Mutating a minibinder against a Brevibacterium Ig domain protein

The target is a bacterial Ig domain-containing protein from Brevibacterium.

Target sequence: MRRSAVLVSHPILTHRAEAASKSCKVSMSNSKPRQYSNTTVKVSKVGSKAKVTTTAHYKTTKTKKSATASTKGTANLNYYISGATPGKKVKVTVTAKKGKTSWSCSTSFTPKRK

Starting binder sequence: QSFAELFQMYLASGGRSRRLRRRLERIMRRLVREKFGPEAYFDGAQINLFFEELLAADGINVTDPRVIRHLNSLTRSVEFEERREHRRRRAQ

Structure prediction before any mutation:
Amino acid sequence: MRRSAVLVSHPILTHRAEAASKSCKVSMSNSKPRQYSNTTVKVSKVGSKAKVTTTAHYKTTKTKKSATASTKGTANLNYYISGATPGKKVKVTVTAKKGKTSWSCSTSFTPKRK
Amino acid sequence: QSFAELFQMYLASGGRSRRLRRRLERIMRRLVREKFGPEAYFDGAQINLFFEELLAADGINVTDPRVIRHLNSLTRSVEFEERREHRRRRAQ
Repeated sequence: MRRSAVLVSHPILTHRAEAASKSCKVSMSNSKPRQYSNTTVKVSKVGSKAKVTTTAHYKTTKTKKSATASTKGTANLNYYISGATPGKKVKVTVTAKKGKTSWSCSTSFTPKRK
Repeated sequence: QSFAELFQMYLASGGRSRRLRRRLERIMRRLVREKFGPEAYFDGAQINLFFEELLAADGINVTDPRVIRHLNSLTRSVEFEERREHRRRRAQ
């Protein structure tokens, strides 16, 4: 008897690998920065010395920054927001990696007109 | 002299040297055009990151509030001038 239907595809296996990511914590030092000013992405609860990557998702562009987390599992990444559209929420996504372990979390800020 | 060297001299002046600031703005505008081409004026966040990385590569502490403040001030000047230049060229 051939087992021609023995392979059962489970597409969620790829999602499980991504879903193995642990949660981190993140906040903005200022959630409503004026145009042409700075705000800081404050990351915590990642692995000690993990490589942290943040991405600001602007209207038409993305800006990525990286830092190594402290021994306490924290990282602060400063962002100059330029002329980002006032009132339009900018999502900030965070990933961190150390060995086979990863973390993810997100926050946002909303620019104000200067 | 390099961008990082001029920037450190400018910091040492307390950000008060108009001569050093003009030199920094000129070299920054040249480097922006070389790196980003004619469309540089539209991404001030990328311009700021580019110069932050140049400073970091030369061992400057880019988390220092004085570094951040003065780099942002310079970036804003460069963004403004590149936007003004682009508007002029488009009107031709």

All structures and binding effects described here are predicted by computation, not measured.

1. F42P+L49N+R76Y is predicted to be beneficial and becomes the current lead. On binder helix 3, N49 keeps leucine's contact with target K65, adds a hydrogen bond to it and reaches target T63. On helix 4, Y76 still rests on target Y36 but removes a positive charge near target K114. Either change could help, while loop position 42 has no lasting contact before or after.

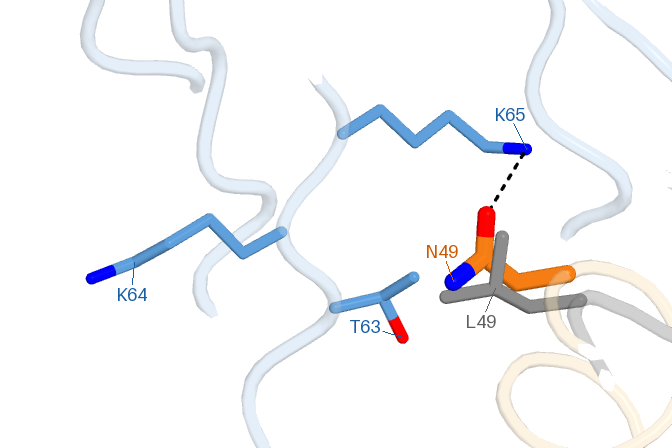
L49N beside target T63, K64 and K65, with the old side chain gray, the new one orange and target residues blue. Only one of the repeated predictions is pictured each time, with dashes for its possible hydrogen bonds; the discussion ignores those that don't recur across predictions.

2. A45I+N49H+R83I is predicted to be strongly deleterious and is dropped. In helix 3, A45 touches target Y58, whereas isoleucine also meets T63, I81 and S82. H49 loses the hydrogen bond to target K65, position 83 stops grazing target Y36, and binder D43 loses its bond to target T61. Extra bulk at 45 may displace neighbouring polar contacts.

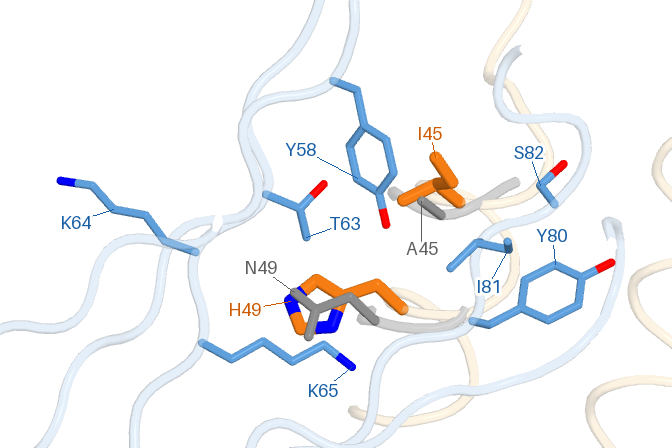
A45I and N49H with target Y58, T63, K65, I81 and S82.

3. For A45E+I47M, the prediction is very harmful, so the lead stands. E45 keeps target Y58 and adds I81 and hydrogen bonds to S82, but binder N49 loses its bond to target K65. Position 47 stays out of contact. New bonds at 45 apparently need not improve the overall fit.

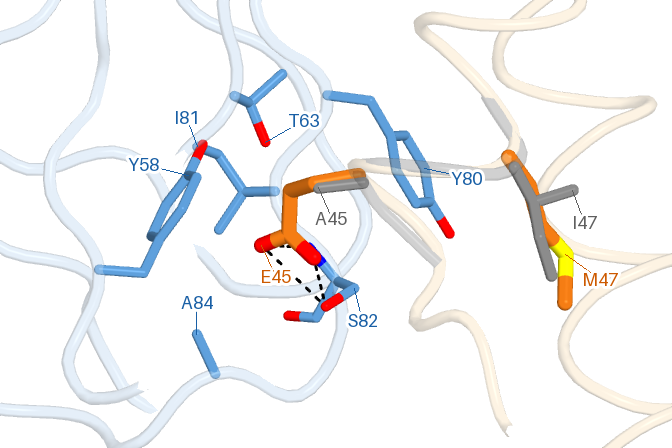
A45E and I47M with target Y58, I81 and S82.

4. D43N+N48I+E79Q is predicted to be highly deleterious, leaving no reliable binding arrangement. In the lead, loop residue D43 hydrogen-bonds to target T61, N48 in helix 3 lies against target Y80, and E79 in helix 4 bonds to target Y80 and S82. Neutralizing two carboxylates may weaken their bonds to these hydroxyl-bearing residues, though N48I could also be responsible.

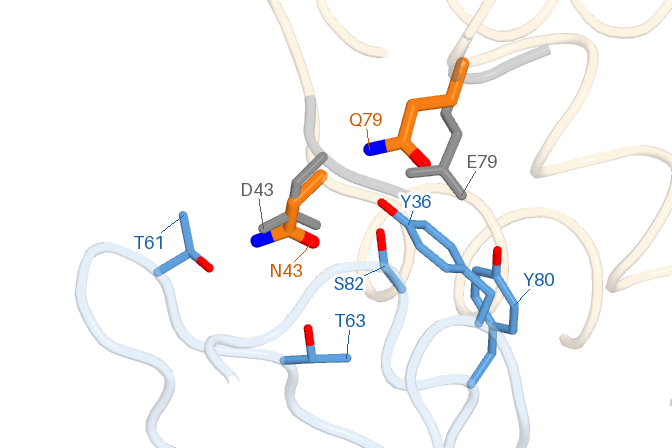
E79Q and D43N, overlaid on the lead's pose, with target Y36, T61, Y80 and S82.

5. L31E is predicted to be helpful and is carried forward. Neither leucine nor glutamate at this helix 2 position holds a target contact, so the contacts do not explain the gain. Added negative charge might suit the lysine-rich target.

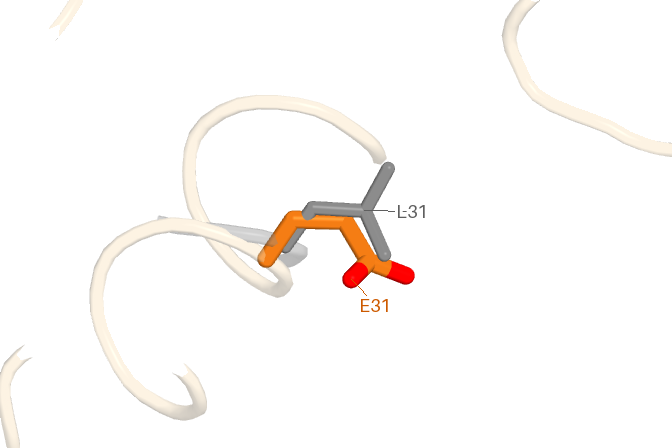
L31E, with no target residue near enough to draw.

6. D43F+Y76R+F80I is predicted to be very harmful and is discarded. F43 exchanges the hydrogen bond to target T61 for packing against Y58, T61 and the S82 to A84 stretch. Binder position 76 keeps target Y36, and binder position 80 makes no persistent contact either way. A broad aromatic contact may be a poor substitute for aspartate's bond and charge.

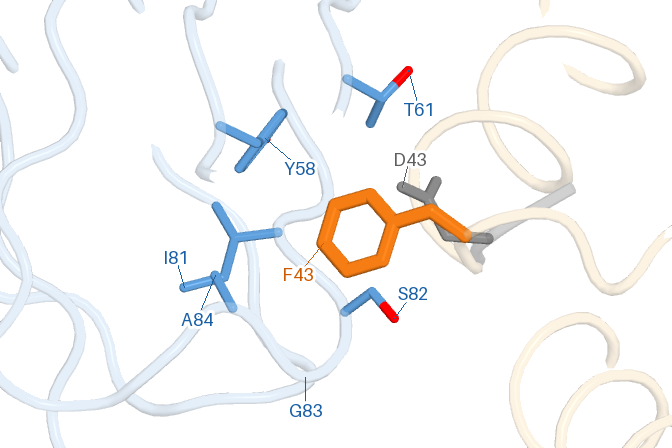
D43F with target Y58, T61, S82, G83 and A84.

7. E53K+E79G is predicted to be severely deleterious, and the binder can no longer be placed with confidence. In the lead, E53 in helix 3 grazes target K64, and E79 hydrogen-bonds to target S82. Lysine may repel K64, while glycine removes the bonding side chain and could loosen helix 4.

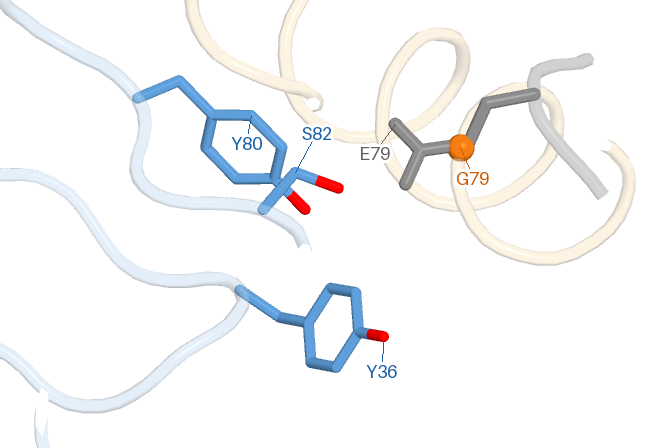
E79G with target Y36, Y80 and S82.

8. The predicted effect of A45T+I68T+Y76R is strongly harmful, and the lead is unchanged. T45 leaves target Y58 for T63 and the backbone of Y80 and S82. In helix 4, T68 only brushes target N38 and N78, where isoleucine packs, and R76 brings positive charge back near target K114. Binder E52 gains a hydrogen bond to target N78, while binder N49 loses target T63. No single cause can be isolated.

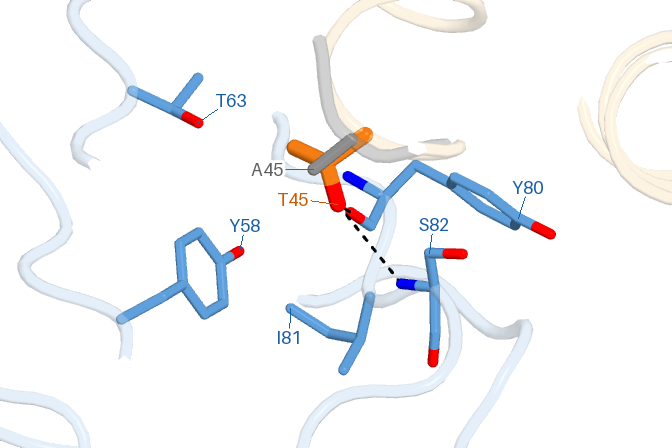
A45T with target Y58, T63, Y80 and S82.

9. N48K+Y76F is predicted to be highly deleterious, with no dependable model of the complex. In the lead, N48 and Y76 lie against target Y80 and Y36, respectively. Phenylalanine removes only a hydroxyl, so a long, positive lysine facing a basic target is the likelier problem, although it is not tested alone.

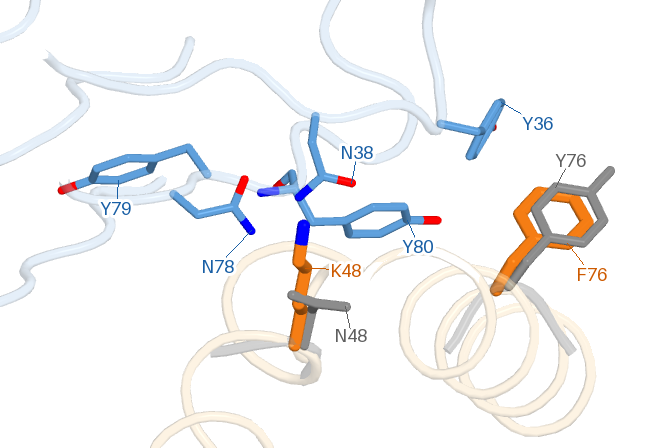
Y76F and N48K, overlaid on the lead's pose, with target Y36, N38, N78 and Y80.

10. I68L+N72M is predicted to be beneficial, and both mutations join the lead. L68 keeps target N78 but releases N38. One turn along helix 4, M72 gives up asparagine's hydrogen bond to target N38 and lies across S37, N38 and Y80. Flexible, nonpolar methionine may cover this patch well enough to repay the lost bond.

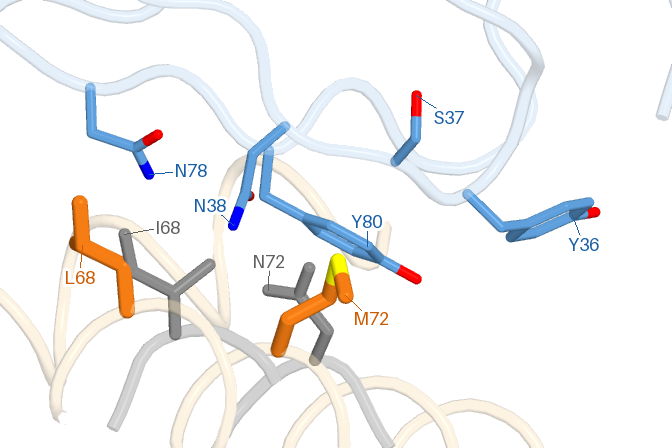
N72M and I68L with target S37, N38, N78 and Y80.

11. Q46M+N48Y+E52R, all in helix 3, is predicted to be very harmful and yields no trustworthy pose. In the lead, Q46 has no stable contact, N48 touches target Y80, and E52 forms a salt bridge with target K65. Arginine would turn that attraction into repulsion, and tyrosine may crowd Y80.

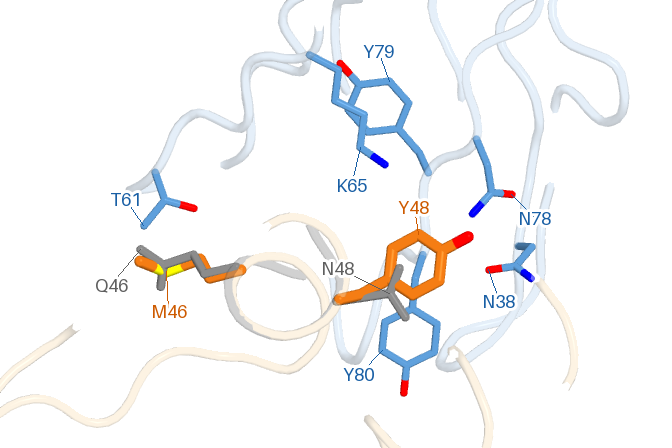
Q46M and N48Y, overlaid on the lead's pose, with target T61, K65, N78 and Y80.

12. For A45S+E52G, the prediction is strongly deleterious, again without a reliable pose. Serine adds polarity where alanine's methyl meets target Y58, and glycine cannot keep the salt bridge to target K65. Both substitutions could also destabilize helix 3.

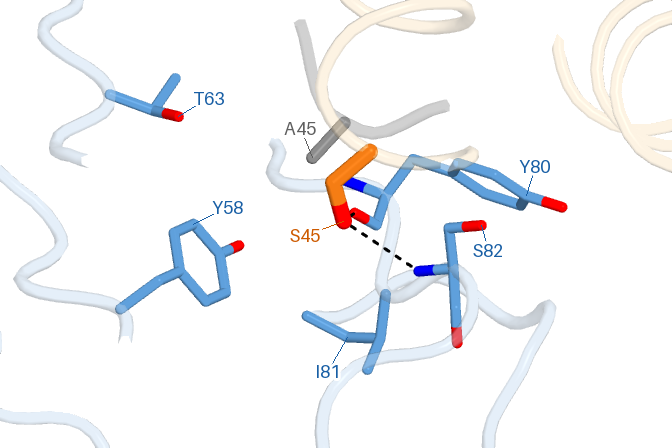
A45S with target Y58, T63 and S82.

13. L68T+R69E+Y76R is predicted to be helpful and becomes the current lead. T68 retains target N78 and hydrogen-bonds through its own backbone to target N38, which position 69, previously out of contact, now grazes. R76 keeps target Y36, bonds to its backbone and reaches Y80. T68 and R76 also appear in step 8, which casts suspicion on A45T there, although their fit here may depend on E69 and M72.

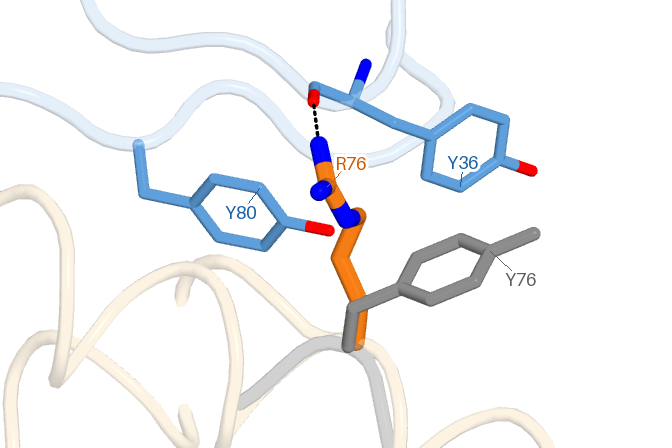
Y76R with target Y36 and Y80.

14. D43Y+M72F+E79A is predicted to be severely harmful, leaving the binder's placement uncertain. Alanine cannot reproduce E79's hydrogen bonds to target Y80 and S82, and rigid phenylalanine may fit target S37, N38 and Y80 less well than methionine. D43 only skims target T61 in this lead, so its share is unclear.

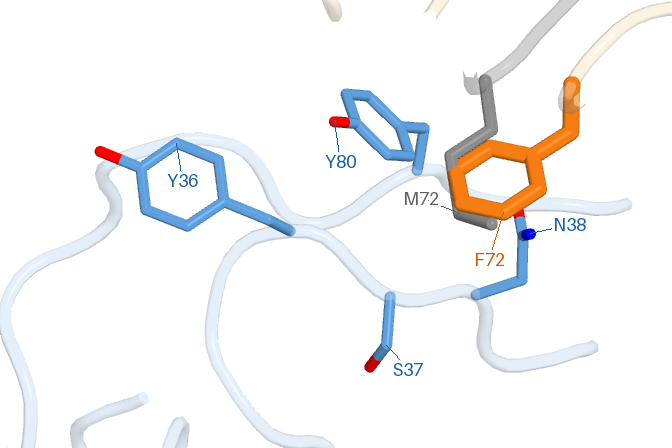
M72F with target S37, N38 and Y80.

15. Q8E+D43F+E85Q is predicted to be highly deleterious and is not kept. F43 contacts target T61 more fully than aspartate does, but the binder shifts and its R76 loses the bond to the backbone of target Y36. Positions 8 and 85, in helices 1 and 4, remain out of contact, suggesting that the ring at 43 drives the shift.

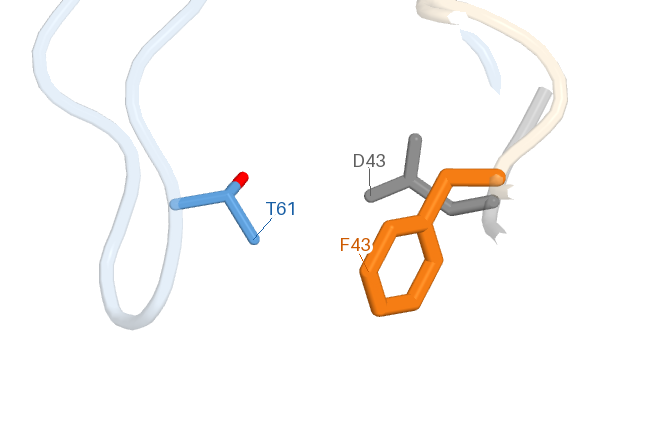
D43F with target T61.

16. G44L+T63R+E79Y is predicted to be very harmful, and no convincing complex emerges. In the lead, the backbone of G44 in helix 3 bonds to target S82, binder loop residue T63 grazes target N76, and E79 bonds to target Y80 and S82. Leucine and tyrosine may crowd the target's S82 loop and disrupt these bonds.

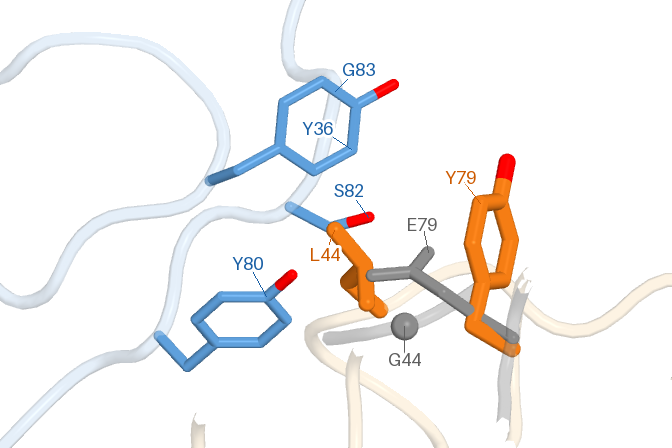
E79Y and G44L, overlaid on the lead's pose, with target Y36, Y80, S82 and G83.

The best design is the lead from step 13, which differs from the start by L31E+F42P+L49N+I68T+R69E+N72M, with position 76 back to arginine. It is predicted to be far better than the starting binder, and its interface is modelled with confidence.

Final binder sequence: QSFAELFQMYLASGGRSRRLRRRLERIMRREVREKFGPEAYPDGAQINNFFEELLAADGINVTDPRVTEHLMSLTRSVEFEERREHRRRRAQ

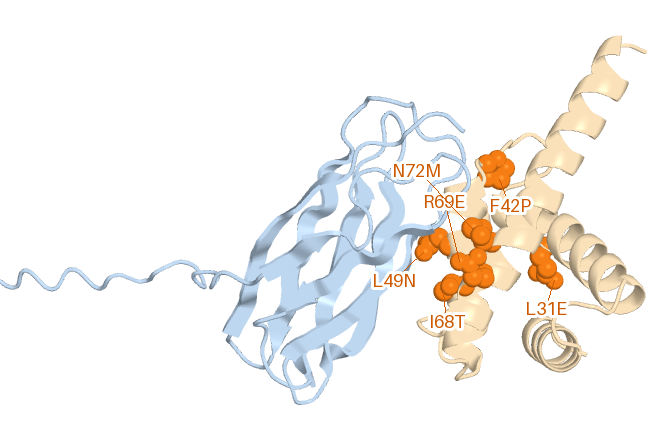
The whole final complex, with the target pale blue, the binder pale orange and side chains that differ from the start as orange spheres.

The predictions favor a binder whose helices 3 and 4 surround target Y80, using N48, M72, T75, R76 and E79. On helix 3, they favor small residues at 44 and 45: glycine bonding to target S82 and alanine against target Y58. Compact amides suit 48 and 49, the latter against target T63 and K65, and an acid at 52 pairs with K65. On helix 4, they favor threonine at 68 and flexible methionine at 72 near target N38, arginine at 76 and phenylalanine at 80 against target Y36, and glutamate at 79 bonding to target Y80 and S82. The preferences at 68 and 76 may depend on their neighbours.

The predictions argue against aromatic rings at 43, anything larger than alanine at 45, and replacing N48, E52 or E79. Every variant that replaces one of those three loses a reliable pose. All these warnings come from combined mutations, so individual blame remains an inference. Overall, the models favor keeping acidic residues facing this basic target over adding contacts that disturb the existing fit.